Biochemist: The target is a bacterial antibiotic biosynthesis monooxygenase, and the site is a helical patch on its surface.

The target's sequence is MLVLVVSLKVKSEMRAKFLEAAEDDSTCSVRDEPGCLRFDVVQDQADPNHFFFYEVYRDEAALEAHRKTPHYPRWRQAAEVCLAEPSQVTRSVSVFPRAYR

The starting minibinder, 72 residues long, is GKLTLEERVEKVRVLVEAYKKAPDKKPVADELYTAFGYLVIALEEEEYTDEIAKQRKEVKALVTEVVLDAYQ

Computed backbone of the complex, before any changes:
Amino acid sequence: MLVLVVSLKVKSEMRAKFLEAAEDDSTCSVRDEPGCLRFDVVQDQADPNHFFFYEVYRDEAALEAHRKTPHYPRWRQAAEVCLAEPSQVTRSVSVFPRAYR
Amino acid sequence: GKLTLEERVEKVRVLVEAYKKAPDKKPVADELYTAFGYLVIALEEEEYTDEIAKQRKEVKALVTEVVLDAYQ
């Protein structure tokens, strides 16, 4: 599995808009993309404006399909206006669990 | 087809003006956000120039004002 671990720092005044867009991206990806196996959005307990995405795709082709969805431009718009700095993406491969349920 | 970068910038600017005049703002805002999202994606495919960076900053400021106005 291809995994993206994304660190996102949001502007305080944009946090609510960011969360609407993050929910849209997470929900649409899991619902509409057969190759998106997981899309978790979590908040840093130490910093309410710091979030992580944990995105799991079947393979590279699934990630490319994600970037061609109609919801992806909506996320990209929101990221551009809501983030205080560019997101940090760690591109990873899954090690465990050996299979997603 | 595929829009040029200049055409994408113009589309966003036109939609910002349409938003200001719209009696029902949500459909226009939704169209604007989609158009700006595609512009951001297209800008990542371009070689950096000072002009591209300036256009990105200017359009981002316009869209940011719409986001702040629309969010209640």

How do they meet?

Structural biologist: The binder's second helix lies against target Tyr72, Pro73, Arg76, Gln77 and Glu80. Its third helix also reaches Glu80, along with target Met14, Ala16 and Lys17. All the structures and outcomes here are computed, with no experimental check.

Biochemist: Does Y38M with I41N and E44A strengthen or weaken the complex?

Structural biologist: It weakens the predicted complex greatly. Binder Tyr38 and Ile41 originally cover target Pro73, while binder Glu44 pairs with target Arg76. The variant has no reliable placement, perhaps because it gives up both hydrophobic cover and a salt bridge.

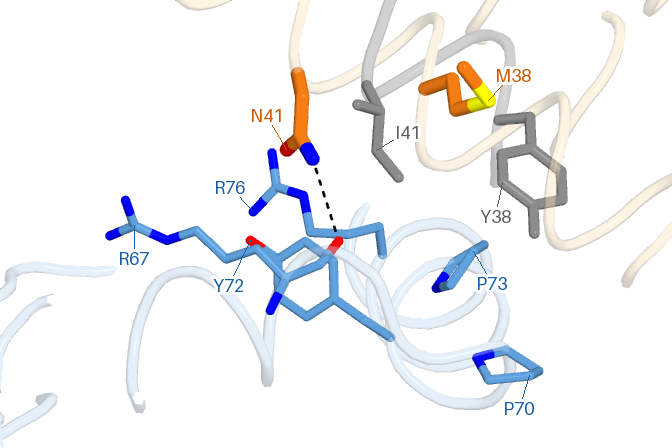
I41N and Y38M are shown near target Tyr72, Pro73 and Arg76, with old side chains gray, new ones orange and target residues blue. Dashes in these pictures mark polar contacts in a single prediction; a bond that most other predictions lack is treated as absent in the text.

Biochemist: Should Y33R, G37E and V67W keep, gain or lose binding?

Structural biologist: They likely lose a great deal, leaving the docking uncertain. Binder Gly37 sits close to target Pro73, Arg76 and Gln77, where glutamate may not fit. Tryptophan could likewise crowd target Met14 and Lys17.

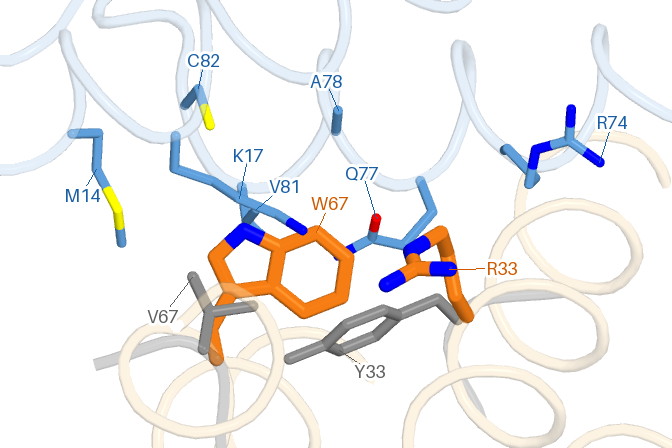
V67W and Y33R are overlaid on the earlier pose near target Met14, Lys17 and Gln77.

Biochemist: Could R56T, K60I and Y71K boost affinity?

Structural biologist: No, predicted binding falls, and no clear arrangement emerges. The binder loses two positive side chains beside target Glu80, and a lysine replaces the ring resting on target Lys17, possibly adding repulsion.

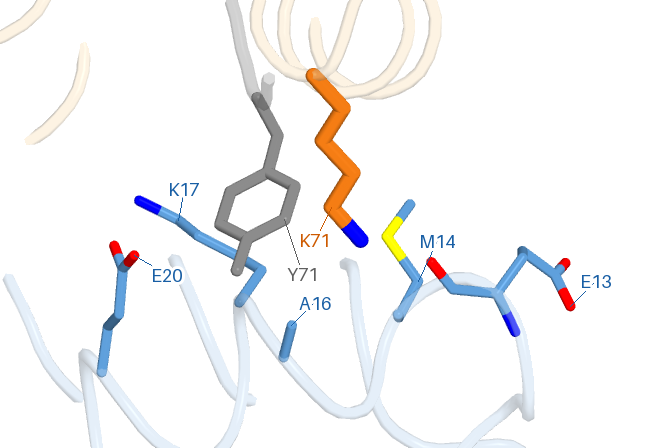
Y71K is overlaid on the earlier pose near target Ala16, Lys17 and Glu20.

Biochemist: Do F36L, V40A and K60I tighten or loosen the complex?

Structural biologist: They are predicted to loosen it sharply. All three original binder residues touch target Glu80, and Phe36 also meets target Gln77. Smaller side chains may leave that helix poorly covered, though the variant's position is unresolved.

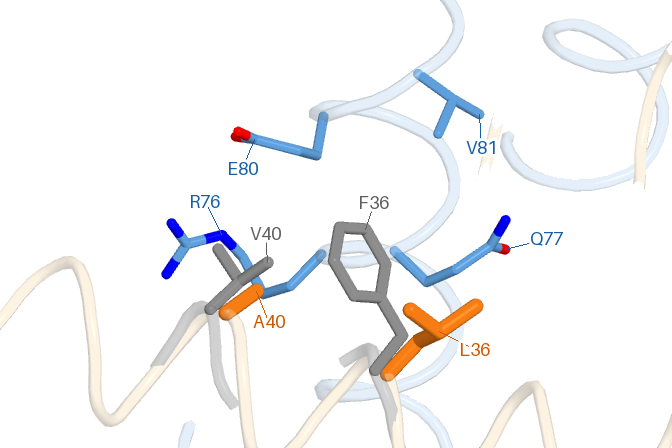
F36L and V40A are overlaid on the earlier pose near target Arg76, Gln77 and Glu80.

Biochemist: What is expected of G37L, Y38F and L68W?

Structural biologist: A large predicted loss, without a trustworthy pose. Filling the space at binder Gly37 is again suspect, but so is the bulky tryptophan replacing binder Leu68 against target Met14.

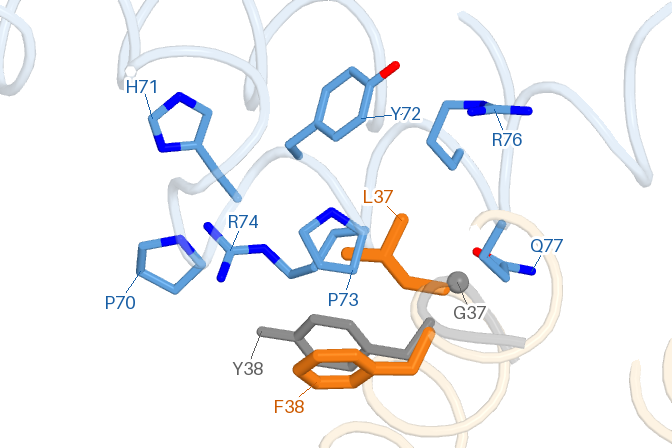
Y38F and G37L are overlaid on the earlier pose near target Pro73, Arg76 and Gln77.

Biochemist: Could L5A, Y33F and K57A improve on the starting design?

Structural biologist: Yes, predicted binding rises greatly, making this the best design so far. Without its hydroxyl, the ring at binder position 33 still touches target Gln77 and now reaches Lys17. Binder Lys60 gains a salt bridge to target Glu80, and binder Leu68 meets target Glu13. Positions 5 and 57 make no lasting target contact, but alanine favors helices, so those mutations may share the credit.

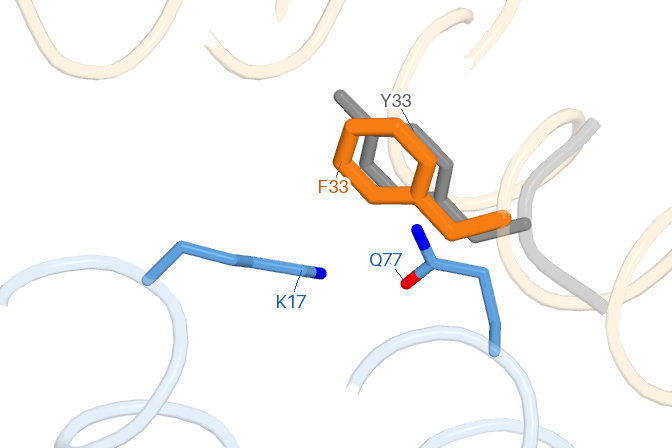
Y33F is shown beside target Lys17 and Gln77.

Biochemist: With those carried forward, do V67M, L68R and Y71D strengthen or weaken binding?

Structural biologist: They weaken it in the prediction. Binder Met67 leaves target Met14 for Ala78, Val81 and Cys82, while binder Arg68 only grazes Met14. Binder Asp71 pairs with target Lys17 but gives up tyrosine's hydrogen bond to target Glu20. The new contacts apparently do not repay those losses.

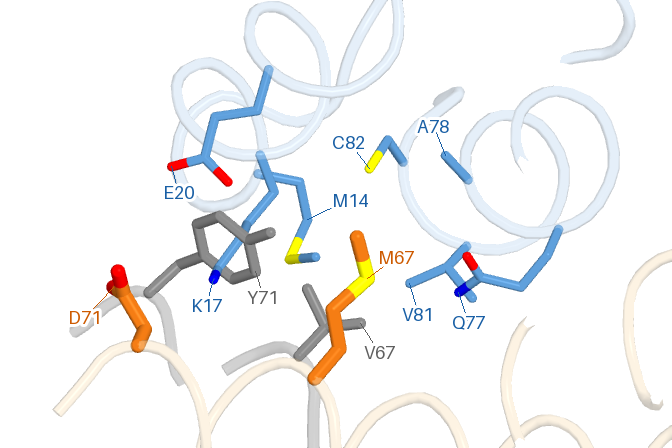
V67M and Y71D are shown with target Met14, Lys17, Glu20 and Val81.

Biochemist: Would F33Y, Y38D and V63T keep, gain or lose affinity?

Structural biologist: They likely lose much of it, and the binder finds no convincing position. Each mutation adds polarity near target Pro73 or Gln77, which may make that surface costlier to bury.

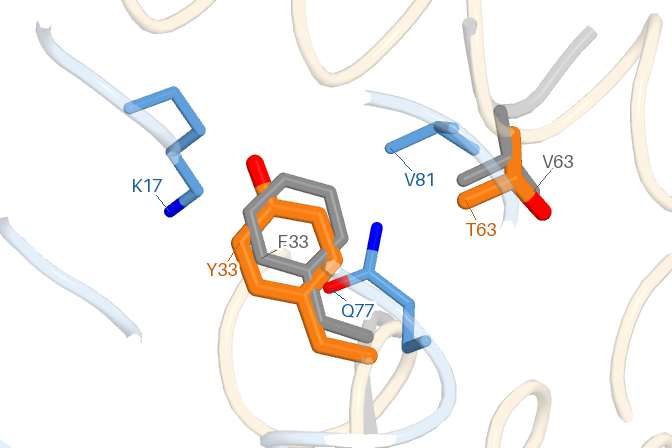
F33Y and V63T are shown near target Lys17, Gln77 and Val81.

Biochemist: Could Y38N, R56K and V67D boost binding?

Structural biologist: Yes, predicted binding improves, and all three join the best design so far. Binder Asp67 keeps valine's contacts with target Met14 and Lys17, adding a salt bridge to that lysine and a hydrogen bond to target Gln77. Binder Asn38 still touches target Pro73, and binder Lys56 still pairs with target Glu80. Some packing disappears, including binder Phe33 against target Lys17. The new polar bonds plausibly outweigh that, although this step does not isolate them.

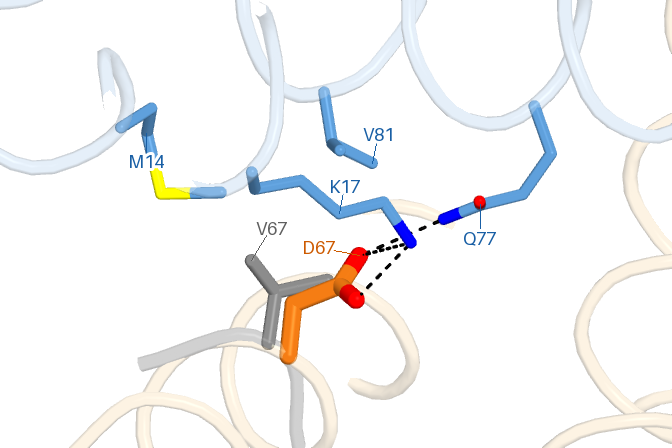
V67D is shown among target Met14, Lys17, Gln77 and Val81.

Biochemist: From there, do E44D, D67V and A70I strengthen or weaken the complex?

Structural biologist: Neither, by prediction, so they are not kept. Binder Asp44 still reaches target Arg76, and binder position 70 stays off the interface. Binder Val67 loses the polar bonds, but it and Thr64 settle against target Val81, which may compensate.

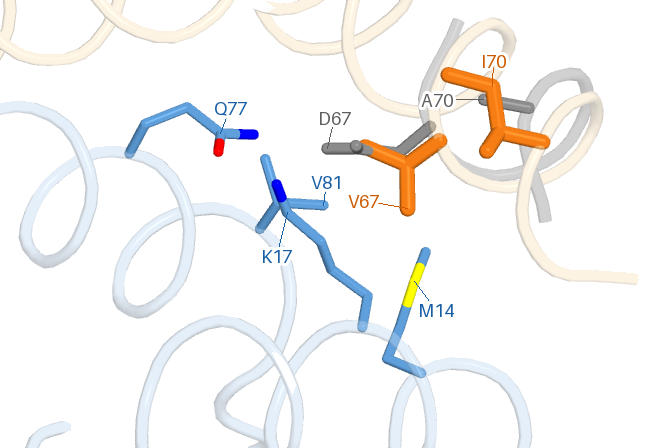
D67V and A70I are shown with target Lys17, Gln77 and Val81.

Biochemist: How should binding fare with I41A, E44I and K60L?

Structural biologist: It likely drops steeply, with no dependable docking. These mutations remove the charges that pair with target Arg76 and Glu80, and trim the binder isoleucine lying across target Tyr72, Pro73 and Arg76. Any of these could matter.

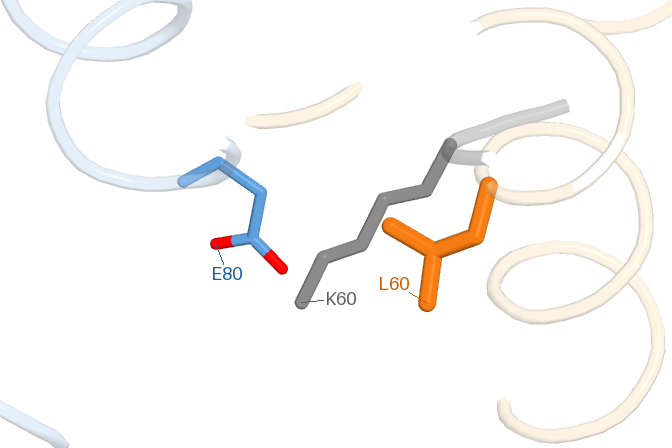
K60L is overlaid on the earlier pose beside target Glu80.

Biochemist: Could F33H, V40I and K56R raise affinity?

Structural biologist: No, predicted affinity falls a long way. The mutated residues keep their partners, target Gln77 and Glu80, but binder Val63 loses its packing against Gln77, and binder Asp67 leaves target Met14. The third helix may shift, though the contacts hardly explain so large a drop.

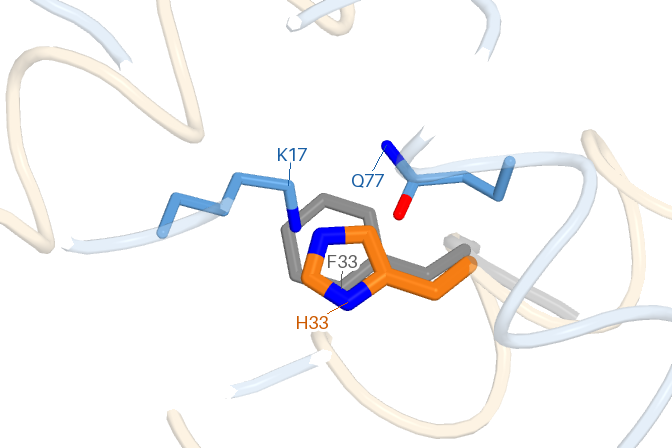
F33H is shown beside target Lys17 and Gln77.

Biochemist: Do F33W, L68I and Y71E help or hurt?

Structural biologist: They hurt predicted binding badly. Binder Trp33 still meets target Gln77, but binder Glu71 puts a negative charge beside target Glu20, where tyrosine offers a hydrogen bond. Binder positions 68 and 67 also lose hold of target Met14. Repulsion and lost packing probably both contribute.

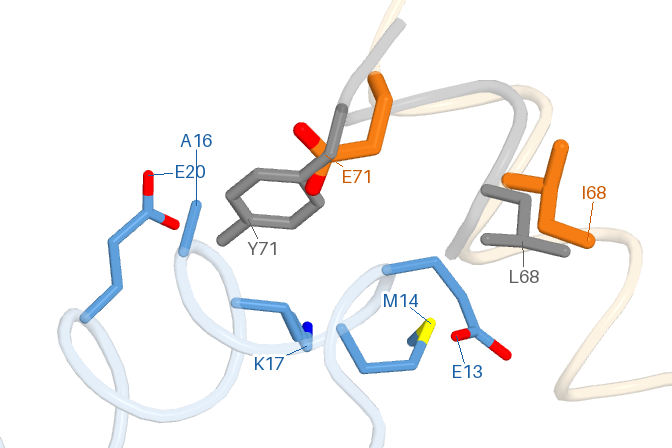
Y71E and L68I are shown near target Met14, Lys17 and Glu20.

Biochemist: Are E44I, K56R and T64N expected to keep, gain or lose binding?

Structural biologist: A heavy loss is expected, and the pose is uncertain. Isoleucine cannot replace the salt bridge from binder Glu44 to target Arg76, my main suspect. However, the step also alters a partner of target Glu80 and the binder threonine skimming target Val81.

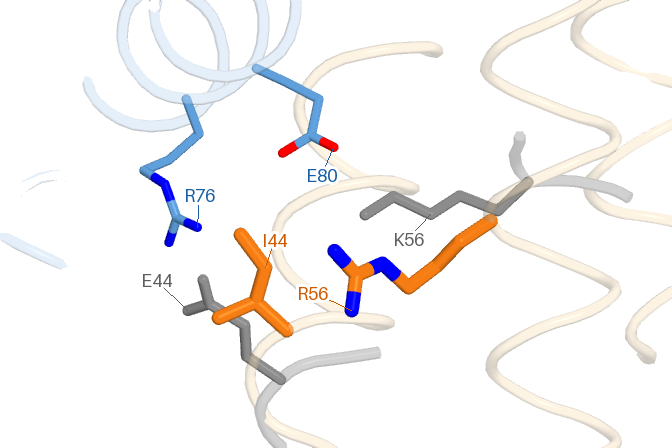
K56R and E44I are overlaid on the earlier pose near target Arg76 and Glu80.

Biochemist: Could F33L, E44D and L68M tighten binding?

Structural biologist: No, it likely becomes far weaker. Each position retains its target partner, yet binder Asp67 slips off target Met14, and binder Tyr71 loses its hydrogen bond to target Glu20. Since E44D is tolerated in an earlier step, I suspect the changed shapes at 33 or 68.

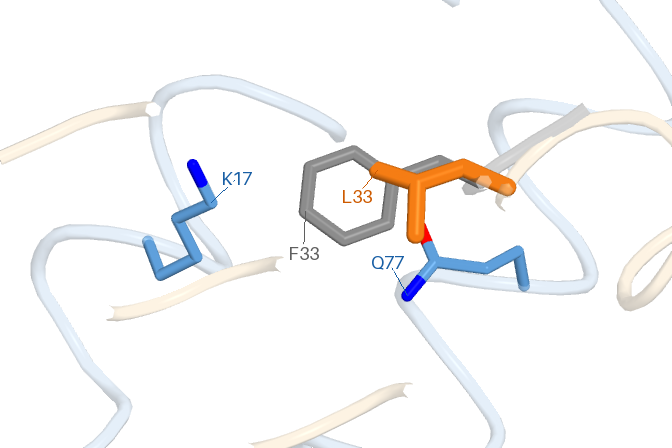
F33L is shown beside target Lys17 and Gln77.

Biochemist: Do K56L, D67E and L68F strengthen or weaken the complex?

Structural biologist: They weaken the modelled complex. Binder Phe68 keeps contact with target Met14, but leucine at 56 cannot pair with target Glu80. The longer binder Glu67 touches target Lys17 without the salt bridge, and binder Tyr71 leaves target Glu20. Keeping the charge at 67 seems insufficient to preserve this network.

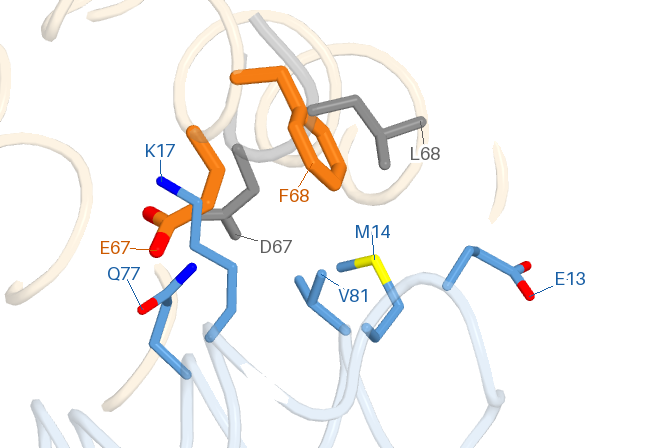
D67E and L68F are shown near target Met14, Lys17 and Gln77.

Biochemist: What is the expectation for F33M, F36N and D67N?

Structural biologist: Much weaker predicted binding, with no settled placement. The binder loses both rings against target Gln77 and the charge facing target Lys17, and their effects cannot be separated.

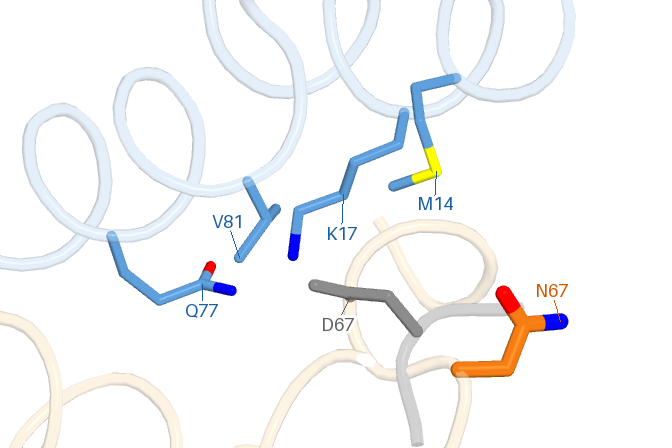
D67N is overlaid on the earlier pose near target Met14, Lys17 and Gln77.

Biochemist: Could K20E, Q55A and D67V boost affinity?

Structural biologist: No, it likely stays about level, so they are set aside. Binder positions 20 and 55 remain off the interface. Binder Val67 again trades polar bonds for contact with target Val81, while binder Tyr71 loses its hydrogen bond to target Glu20. This suggests that aspartate at 67 is optional.

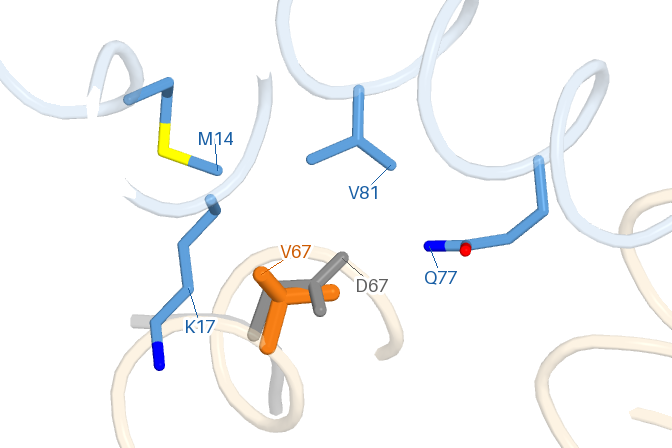
D67V is shown among target Met14, Lys17, Gln77 and Val81.

Biochemist: Which design comes out best overall?

Structural biologist: The one carrying L5A, Y33F, Y38N, R56K, K57A and V67D. Its interface is confidently modelled, and it is predicted to bind far better than the start.

Its sequence is GKLTAEERVEKVRVLVEAYKKAPDKKPVADELFTAFGNLVIALEEEEYTDEIAKQKAEVKALVTEVDLDAYQ

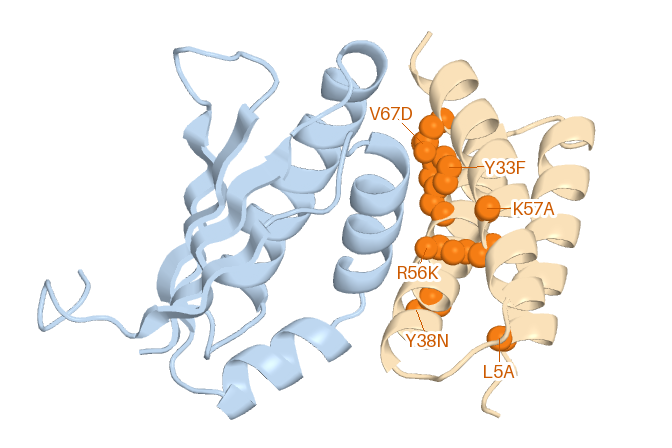
The final complex shows the target in pale blue and the binder in pale orange, with side chains that differ from the start as orange spheres.

Biochemist: So what does this target want from a binder?

Structural biologist: The predictions favor hydrophobic packing bordered by matched charges. Binder Phe33 and Phe36 cover target Gln77, binder Val40 meets target Glu80, and binder Ile41 and Asn38 rest on target Pro73. An acid at binder position 44 pairs with target Arg76, and lysines at 56 and 60 pair with target Glu80. Binder Leu68 covers target Met14, binder Tyr71 spans target Lys17 and Glu20, and position 67 accepts aspartate or valine.

The predictions disfavor removing the charges at 44, 56 and 60, enlarging Gly37, shrinking the hydrophobic side chains, replacing Phe33 or Leu68, and putting a charge at 71. Because every step combines mutations, each of these preferences remains an inference.